# An antibody Fv against phosphoribosylglycinamide formyltransferase

A leucine near the end of a helix stands out in this site, because it offers a binder both a hydrophobic side chain and an accessible backbone. The target is phosphoribosylglycinamide formyltransferase from Negativicutes, possibly just one domain of it. All structures and binding outcomes here are computational predictions, and none comes from an assay.

Target sequence: MTGEELALEIRKLLLIEGNISETQAAKLIGMSQQNFSQKLKSGTLRYSEVNKLLNALGYEITWNKTKSPNND

Starting antibody: VH: QVQLKESGPGLVAPSQSLSITCTVSGFSLTRYGVHWVRQPPGKGLEWLGVIWSDGDTAYNSALMSRLSINRDNSKSQVFLKLNSLQTDDTAIYYCARIDYRRFRAADYWGQGTLVTVSA VL: DIQMTQSPASLSASVGETVTITCRASENINRFLAWYQHKQGKSPQLLVYNANSLEEGVPSRFSGSGSGTQFSLKINSLQPEDFGSYYCQHSLGQPYTFGGGTKLEIK

Folding the sequences together gives this model.
């Protein structure tokens, strides 16, 4: 997933979760709206920032190990 | 079982510093944040500050010059320090767990500890 | 800072009545609002989170509603154990301020 793709998924999530504005999203993670919008546009949000935002929306980031290839 | 318990000095003189320890059990401070809240006698609840699971902090702007929040994850403890005490800092002090699944509502609270600031 | 204006400051009602407590935010806080009950001598107890989600173990006679700047806590069929103080709190961002509280007294 590229930073651009992540930014799009975040924008979709903000819409789905109640039409949350980028100003509100920035407040959820303690960031200025300018800084948040710049990082979102440039795809430079840190993992800690993305995780904090998702947690604020009721989401948890998890690892899913891929299934073993079929030996048939 | 989730529990929080505040431990404080009880009586403190003005101009001194207040230190309160919140000891938690049944959850990890690396997964849940903690609010600090106080209630002065006859008044409502006042938010003091927060420490998040990543260690980031935020404070009530009226108190931020006097207030600090720290933690020791290995001891399951959160610390509140309030400097330059005044008599209007008399209150019951609470710590409360923050749950992201409850949209940062405080789902578990300590029993509270009364701190009286008096000469 | 986001300010929470809660009304009424006090309320007296009889057992069996329905009461409504309101909370207004100084700016749009979406649905990031919680309601707490605080009985004297006890710790606050979460009743409702995310504006309208009822906390586990809280009686279904409690309900929350609203979004944006206007929120309500409704208590249907008031019971003697419901007396005490009620507080709203927003969770959009710092400061995580509480409303001024509503003291509910049962006649």
């Amino acid at each position: 997933m590229t930073g651009e793709e992540l930014a799009l998924e975040i924008r979709k999530l903000l819409l789905i979760e109640g039409n949350i504005s980028e100003t509100q999203a920035a407040k959820l993670i303690g960031m200025s709206q300018q800084n948040f919008s710049q990082k979102l546009k440039s795809g430079t949000l840190r993992y800690s920032e993305v995780n904090k935002l998702l947690n604020a929306l009721g989401y948890e980031i998890t690892w899913n190990k891929t299934k073993s290839p079929n030996n048939d | 079982q989730v529990q929080l318990k505040e431990s404080g000095p009880g009586l403190v003189a003005p101009s001194q510093s207040l230190s309160i320890t919140c000891t938690v059990s049944g959850f990890s401070l690396t997964r849940y944040g903690v609010h600090w809240v106080r209630q002065p006698p006859g008044k409502g609840l006042e938010w003091l500050g927060v420490i998040w699971s990543d260690g980031d902090t935020a404070y009530n702007s009226a108190l931020m010059s006097r207030l600090s929040i720290n933690r020791d994850n290995s001891k399951s403890q959160v610390f509140l320090k309030l400097n330059s005490l005044q008599t209007d800092d008399t209150a019951i002090y609470y710590c409360a767990r923050i749950d992201y699944r409850r949209f940062r509502a405080a789902d578990y609270w300590g029993q509270g500890t009364l701190v009286t600031v008096s000469a | 800072d986001i300010q929470m204006t809660q009304s009424p400051a006090s309320l007296s009602a009889s057992v069996g009545e329905t009461v409504t407590i309101t909370c207004r935010a100084s700016e749009n806080i979406n649905r990031f609002l919680a309601w707490y009950q605080h009985k004297q001598g006890k710790s606050p107890q979460l009743l409702v989170y995310n504006a309208n989600s009822l906390e586990e173990g809280v009686p279904s006679r409690f309900s929350g509603s609203g979004s944006g700047t206007q929120f309500s806590l409704k208590i249907n069929s008031l019971q003697p154990e419901d007396f005490g103080s009620y507080y709203c709190q927003h969770s959009l961002g710092q400061p995580y301020t509480f409303g001024g509280g509503t003291k509910l007294e049962i006649k």

Numbering runs sequentially along each chain and follows no antibody scheme. That leucine is the target's Leu28. At the start, the light chain covers it and the nearby Gly18, Ile20, Gln24 and Lys27, while the heavy chain mostly faces the target's stretch from Lys52 to Glu60. Each step mutates the best design so far and is compared with it.

## CDR-L3 and the target's Leu28 helix

Step 1 is light-chain L92F, and predicted binding is weaker. Leu92, in CDR-L3, lies against the target's Gln24, Lys27 and Leu28 and shares a backbone hydrogen bond with Leu28. Phenylalanine keeps the packing but loses that bond. Light-chain Glu27 also loses its salt bridge to the target's Lys27, and light-chain Asn28 its bonds to Gln24. New contacts from light-chain Ile2 and Arg31 evidently do not compensate, so the ring may be too bulky here. Leucine stays.

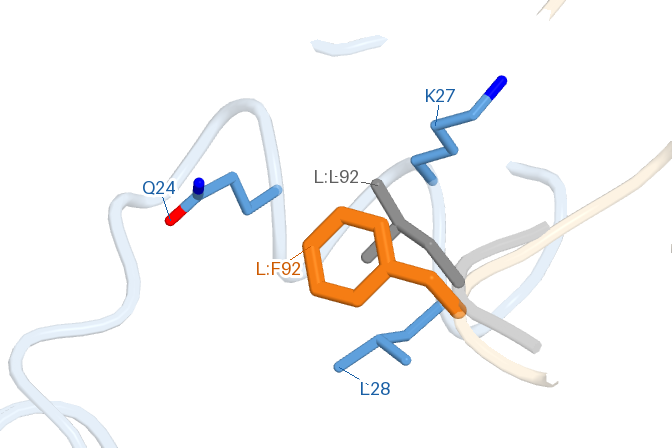
Light-chain L92F beside the target's Gln24, Lys27 and Leu28, with the old side chain gray, the new one orange and target residues blue. Dashes in these pictures mark polar contacts in a single prediction; a bond that most other predictions lack is treated as absent in the text.

Step 2, light-chain E55A/L92F, is expected to reduce affinity greatly and is dropped. The variant has no reliable bound pose. Glu55, in CDR-L2, has no stable contact with the target to lose, so the contacts do not explain why the pair fares worse than L92F alone.

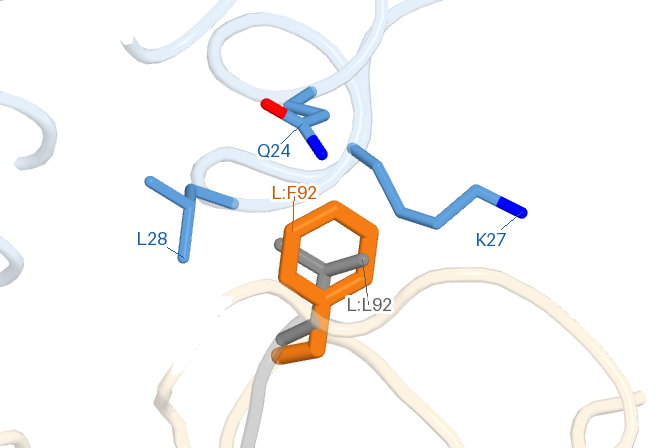
Light-chain L92F with the target's Gln24, Lys27 and Leu28.

In step 3, light-chain P95T/Y96L is predicted to strengthen binding, and both mutations are carried forward. Neither CDR-L3 position holds a lasting target contact before or after. Elsewhere, light-chain Gln94 gains a hydrogen bond to the backbone of the target's Leu28, heavy-chain Arg104 packs against that leucine, and light-chain Asn30 bonds to Gln24. Heavy-chain Trp52 and Tyr100 give up some contacts. Replacing a rigid proline and a large ring may let the loop settle differently, though the two effects cannot be separated.

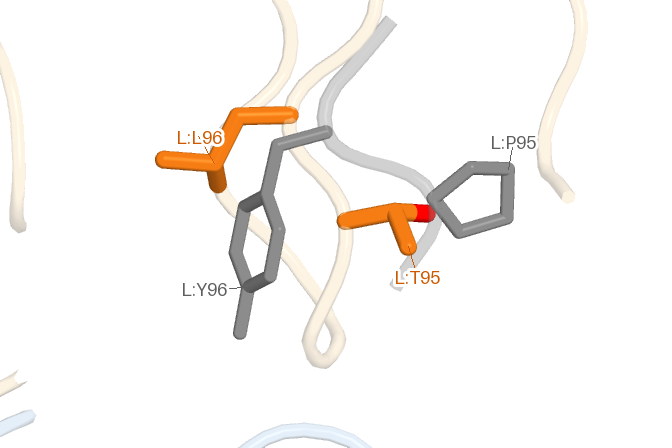
Light-chain P95T/Y96L, with no target residue near enough to be drawn.

Step 4 combines heavy-chain D56I with light-chain L92Y, and predicted affinity is much lower. Asp56, in CDR-H2, forms a salt bridge with the target's Lys52, which uncharged isoleucine only grazes. Tyr92 covers the same target residues as leucine, but heavy-chain Arg104 comes off Leu28. New hydrogen bonds from heavy-chain Tyr100 and light-chain Gln94 do not rescue the design. The lost charge pair and the larger ring could both contribute, and neither mutation is kept.

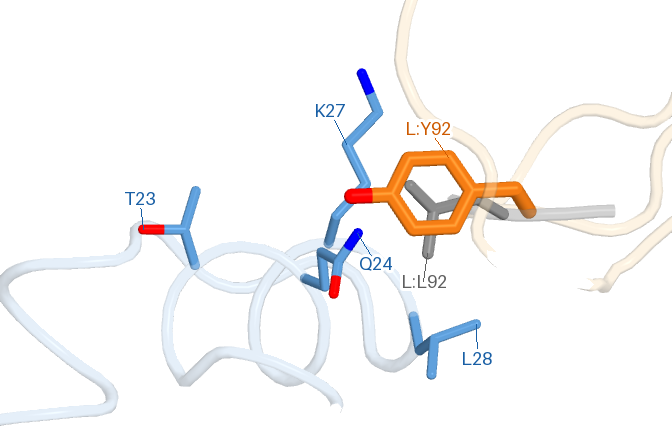
Light-chain L92Y near the target's Thr23, Gln24, Lys27 and Leu28.

## CDR-L1 and CDR-H3

With light-chain N30L in step 5, predicted binding is far weaker. Asn30, in CDR-L1, hydrogen-bonds to the backbone of the target's Gly18 and to Gln24. Leucine rests against Ile20 and Gln24, but its side chain can make neither bond. Light-chain Asn28 and Leu92 also lose hold of Gln24, and light-chain Phe32 leaves Ile20. The small amide seems to organize this whole corner, and it is retained.

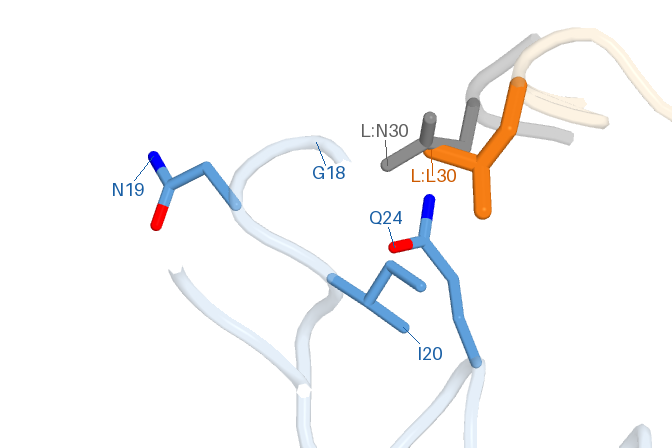
Light-chain N30L among the target's Gly18, Asn19, Ile20 and Gln24.

Step 6, heavy-chain Y100P with light-chain F32P, is predicted to weaken binding sharply and is discarded. Tyr100 in CDR-H3 lies against the target's Asn55, and Phe32 in CDR-L1 covers Ile20 and Leu28. With two prolines, no pose can be trusted. Proline removes the aromatic surface and restricts the backbone, so either loop could be responsible.

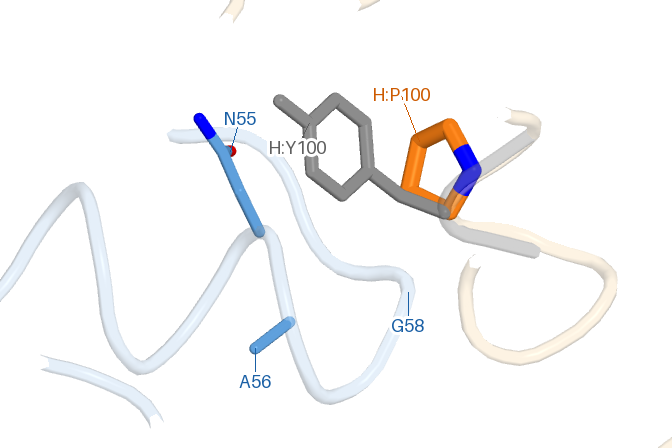
Heavy-chain Y100P, laid onto the earlier design's pose, near the target's Asn55, Ala56 and Gly58.

Heavy-chain R101Q, in step 7, leaves predicted affinity essentially unchanged. Arg101 in CDR-H3 only brushes the target's Gly58, whereas glutamine packs against it and bonds to its backbone. Light-chain Asn30 adds a bond to the backbone of the target's Asn19. These contacts bring no net gain, perhaps because they merely replace bonds to water, and arginine stays.

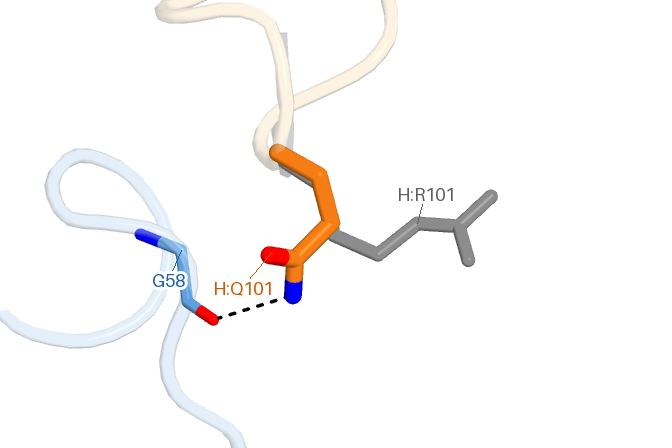
Heavy-chain R101Q next to the target's Gly58.

## The heavy chain and the target's Lys52 helix

Step 8 introduces heavy-chain D54L/F103I, which is expected to enhance affinity and becomes the best design so far. In CDR-H2, Asp54 has a salt bridge with the target's Lys52, and leucine trades it for packing against Ser48 and Asn51. The trade may be affordable because heavy-chain Asp56 can also pair with that lysine.

In CDR-H3, Phe103 skims the target's Glu17, Ala56 and Leu57, and isoleucine sits just as loosely by Ala56, Leu57 and Gly58. Heavy-chain Trp52 regains its packing on Lys52, and heavy-chain Tyr100 gains contact with Gly58 and Tyr59. The heavy chain appears to fit more closely, but the credit belongs to the pair.

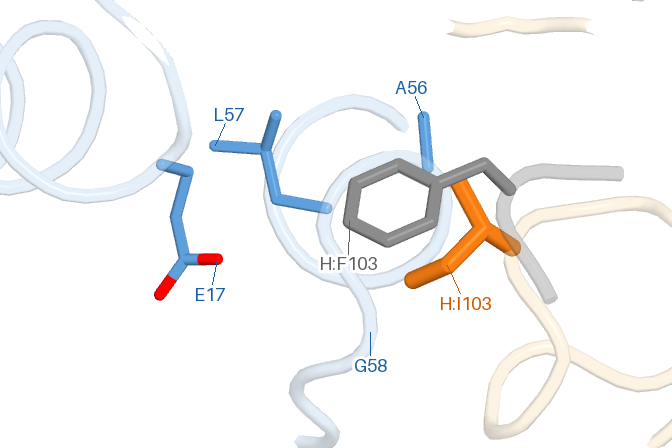
Heavy-chain F103I with the target's Glu17, Ala56, Leu57 and Gly58.

Predicted affinity is lower in step 9, with heavy-chain R31G/L54K. Glycine removes the salt bridge between Arg31 in CDR-H1 and the target's Glu60. Lys54 gives up leucine's packing, hardly reaches the target's Asn51, and brings a positive charge to a region that already holds Lys52. Either change could account for the loss, and both are set aside.

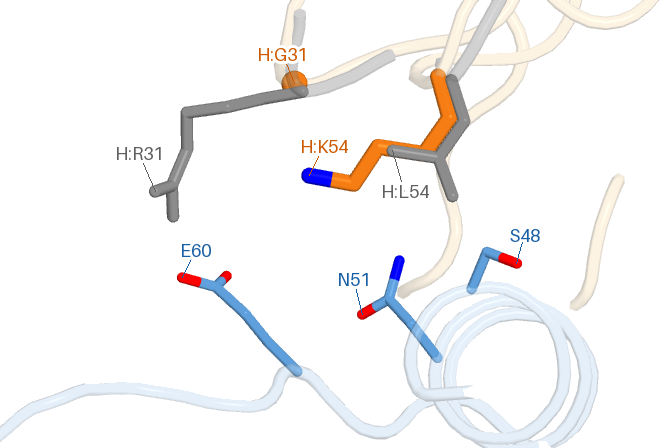
Heavy-chain R31G/L54K with the target's Ser48, Asn51 and Glu60.

In step 10, heavy-chain L54I gives about the same predicted binding. Isoleucine packs against the target's Ser48 and Asn51, as leucine does, and also reaches Lys52. This position seems to accept an aliphatic side chain of that size with either branching pattern. Leucine remains.

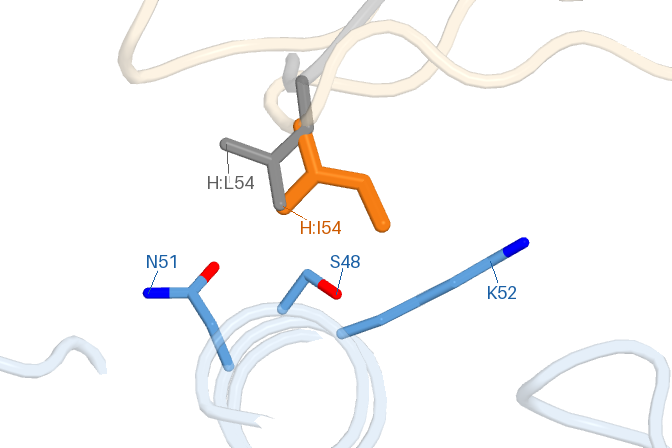
Heavy-chain L54I against the target's Ser48, Asn51 and Lys52.

## Where both chains meet the target's Leu28

Step 11, light-chain S91R, is inferior by the score, so serine stays. Both side chains make only marginal contact with the target's Leu28 from CDR-L3, and arginine finds no charged partner on the target. Light-chain Phe32 picks up the target's Leu57, but heavy-chain Arg104 loses its packing on Leu28. The long side chain probably displaces its neighbors.

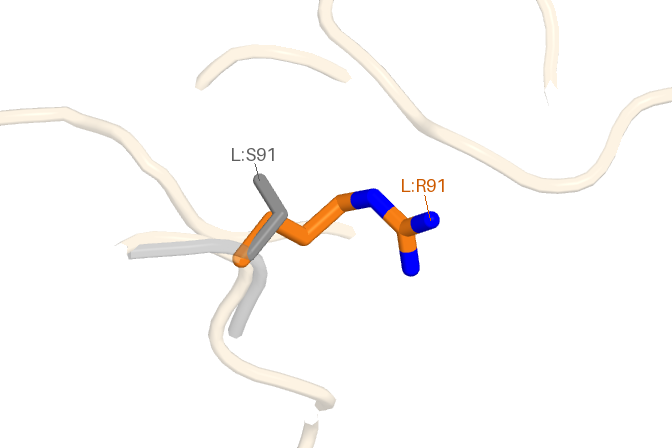
Light-chain S91R, with no target residue within drawing range.

Step 12 pairs heavy-chain R104Y with light-chain L92F and is expected to reduce affinity substantially. Arg104, in CDR-H3, packs against the target's Leu28 and Ala56 and bonds to the Leu28 backbone. Tyrosine abandons Leu28, lying against Asn55 and Ala56 and bonding to the Ala56 backbone. Phe92 keeps leucine's packing partners, but light-chain Asn30 loses its bond to Gln24, and heavy-chain Trp52 and Tyr100 shed contacts. Since L92F is already unfavorable alone in an earlier design, R104Y cannot take all the blame. Neither is kept.

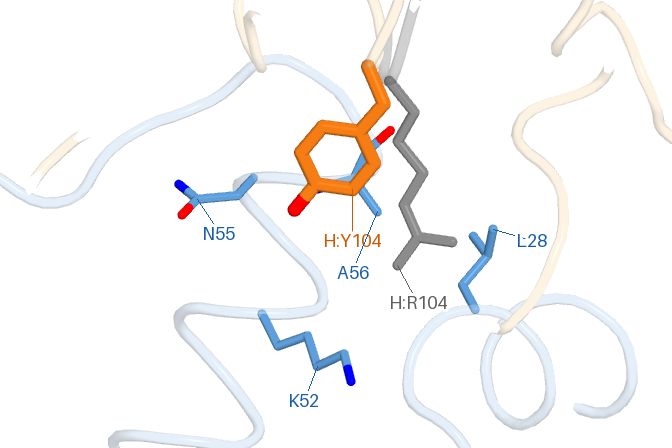
Heavy-chain R104Y with the target's Leu28, Lys52, Asn55 and Ala56.

For light-chain L92V, in step 13, predicted binding is much weaker. Valine makes a backbone hydrogen bond with the target's Leu28, but of leucine's packing partners it keeps only Lys27. Light-chain Asn30 again loses its bond to Gln24. With valine apparently too short and the rings apparently too large, this spot seems to select for leucine's size and shape, and Leu92 is retained.

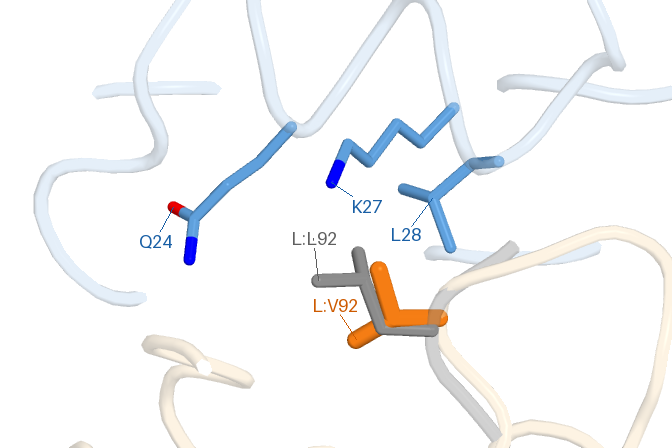
Light-chain L92V beside the target's Gln24, Lys27 and Leu28.

## Around the target's Glu17 and Gly18

Heavy-chain I103V, in step 14, is predicted to weaken binding and is not adopted. Both residues sit at the fringe of the target's Ala56, Leu57 and Gly58. The contacts are unchanged and do not explain the loss, although the shorter side chain may leave more empty space.

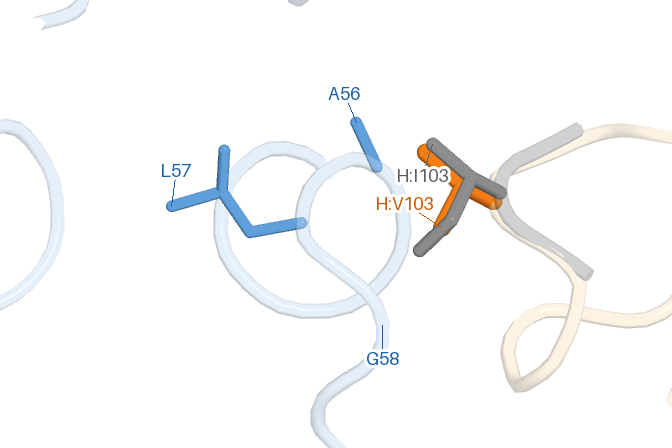
Heavy-chain I103V near the target's Ala56, Leu57 and Gly58.

Step 15 is light-chain N30Q, and predicted affinity is lower. Glutamine keeps a hydrogen bond to the target's Gln24 and packs against it and Ile20, but misses the Gly18 backbone. Light-chain Asn28 loses its bond to Gln24, and light-chain Leu92 slips off Lys27. Glutamine does less harm than leucine did, which suggests that the amide helps but needs asparagine's shorter reach to bridge both partners. Asn30 stays.

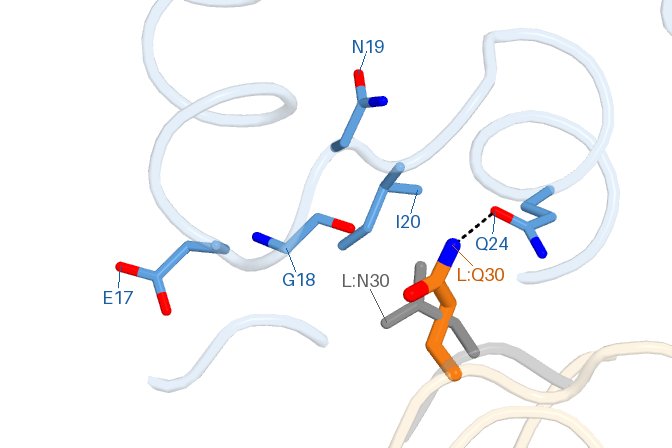
Light-chain N30Q with the target's Glu17, Gly18, Asn19, Ile20 and Gln24.

With heavy-chain I103R in step 16, predicted binding is stronger, and the mutation is carried forward. Where isoleucine only skirts the target's Ala56, Leu57 and Gly58, arginine extends to Glu17, forming a salt bridge and a hydrogen bond to its backbone. Heavy-chain Leu54 shifts from the target's Ser48 to Lys52, while heavy-chain Trp52 and Tyr100 lose some packing. A long, positive side chain seems to use a partner that the hydrophobic residues here cannot engage well.

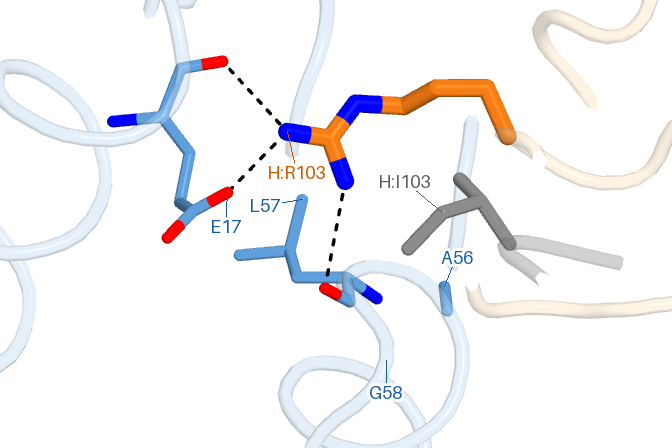
Heavy-chain I103R with the target's Glu17, Ala56, Leu57 and Gly58.

## The light chain over the target's Ile20 and Leu28

Step 17, light-chain L92E/G93V, is far inferior by the score and is dropped. Leu92 covers the target's Gln24, Lys27 and Leu28, while Gly93 only grazes Lys27. The variant has no dependable pose, so any explanation is tentative. Glutamate would put a charge against the Leu28 side chain, and valine may forbid a backbone shape that glycine allows.

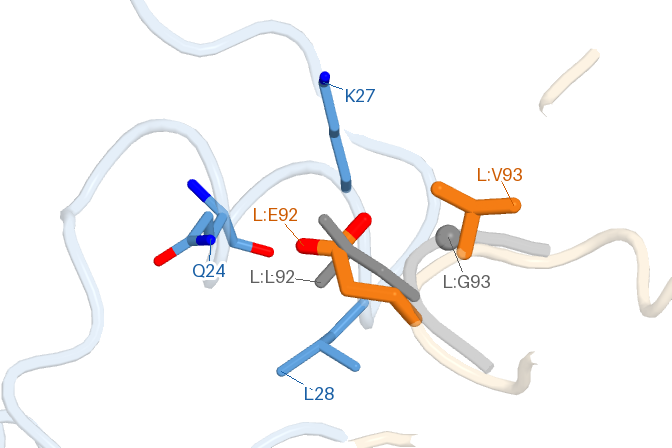
Light-chain L92E/G93V with the target's Gln24, Lys27 and Leu28.

In step 18, light-chain F32K/S91V is predicted to weaken binding considerably, and neither mutation is kept. Phe32 covers the target's Ile20 and Leu28, whereas lysine makes only glancing contact with Ile20 and Ala56. Val91 stays as distant from Leu28 as serine, and heavy-chain Arg103 loses its bond to the Glu17 backbone. Uncovering the hydrophobic patch is a plausible cause, though the valine may contribute.

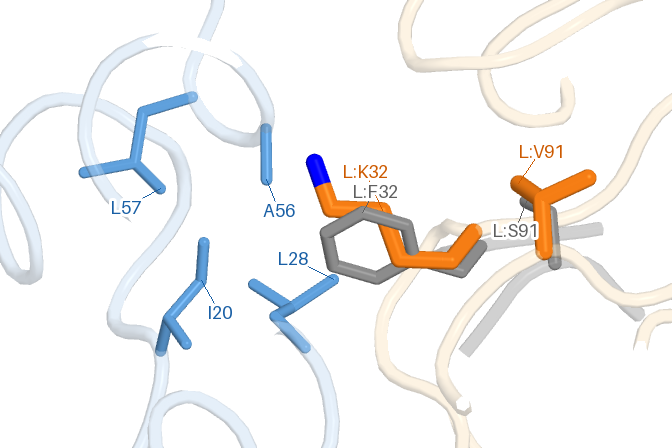
Light-chain F32K/S91V with the target's Ile20, Leu28, Ala56 and Leu57.

## The resulting design

The best design overall comes from step 16. Relative to the start, it carries heavy-chain D54L/F103R and light-chain P95T/Y96L. Its predicted binding is much stronger, and its interface is modelled with confidence.

Final antibody: VH: QVQLKESGPGLVAPSQSLSITCTVSGFSLTRYGVHWVRQPPGKGLEWLGVIWSLGDTAYNSALMSRLSINRDNSKSQVFLKLNSLQTDDTAIYYCARIDYRRRRAADYWGQGTLVTVSA VL: DIQMTQSPASLSASVGETVTITCRASENINRFLAWYQHKQGKSPQLLVYNANSLEEGVPSRFSGSGSGTQFSLKINSLQPEDFGSYYCQHSLGQTLTFGGGTKLEIK

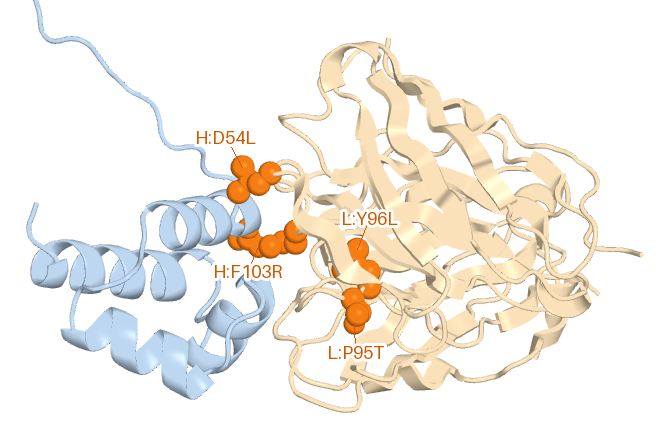
The whole final complex, with the target pale blue, the binder pale orange and the side chains that differ from the start as orange spheres.

## What this target wants from a binder

The predictions favor a close-fitting cover over the target's Leu28, supplied by light-chain Leu92 and Phe32 and the long side chain of heavy-chain Arg104. Light-chain Gln94 adds bonds to the backbone of the target's Lys27 and Leu28, and the Thr95/Leu96 pair appears to help indirectly. Beside this patch, light-chain position 30 is best served by asparagine, which links the target's Gly18 and Asn19 backbone with Gln24.

Around that center, the favored design matches charges. Heavy-chain Arg103 pairs with the target's Glu17, heavy-chain Arg31 with Glu60, heavy-chain Asp56 with Lys52, and light-chain Glu27 with Lys27. Of these, only Arg103 is supported by a single mutation. Heavy-chain Tyr100 lies against the target's Asn55 and Ala56, heavy-chain position 54 accepts leucine or isoleucine, and heavy-chain position 101 accepts arginine or glutamine.

The predictions disfavor phenylalanine or valine at light-chain 92, a longer or nonpolar residue at light-chain 30, arginine at light-chain 91 and valine at heavy-chain 103. With less certainty, since these changes come only in pairs, they also argue against replacing the contacting aromatic rings with proline or lysine, and against removing the salt bridges of heavy-chain Arg31 and Asp56.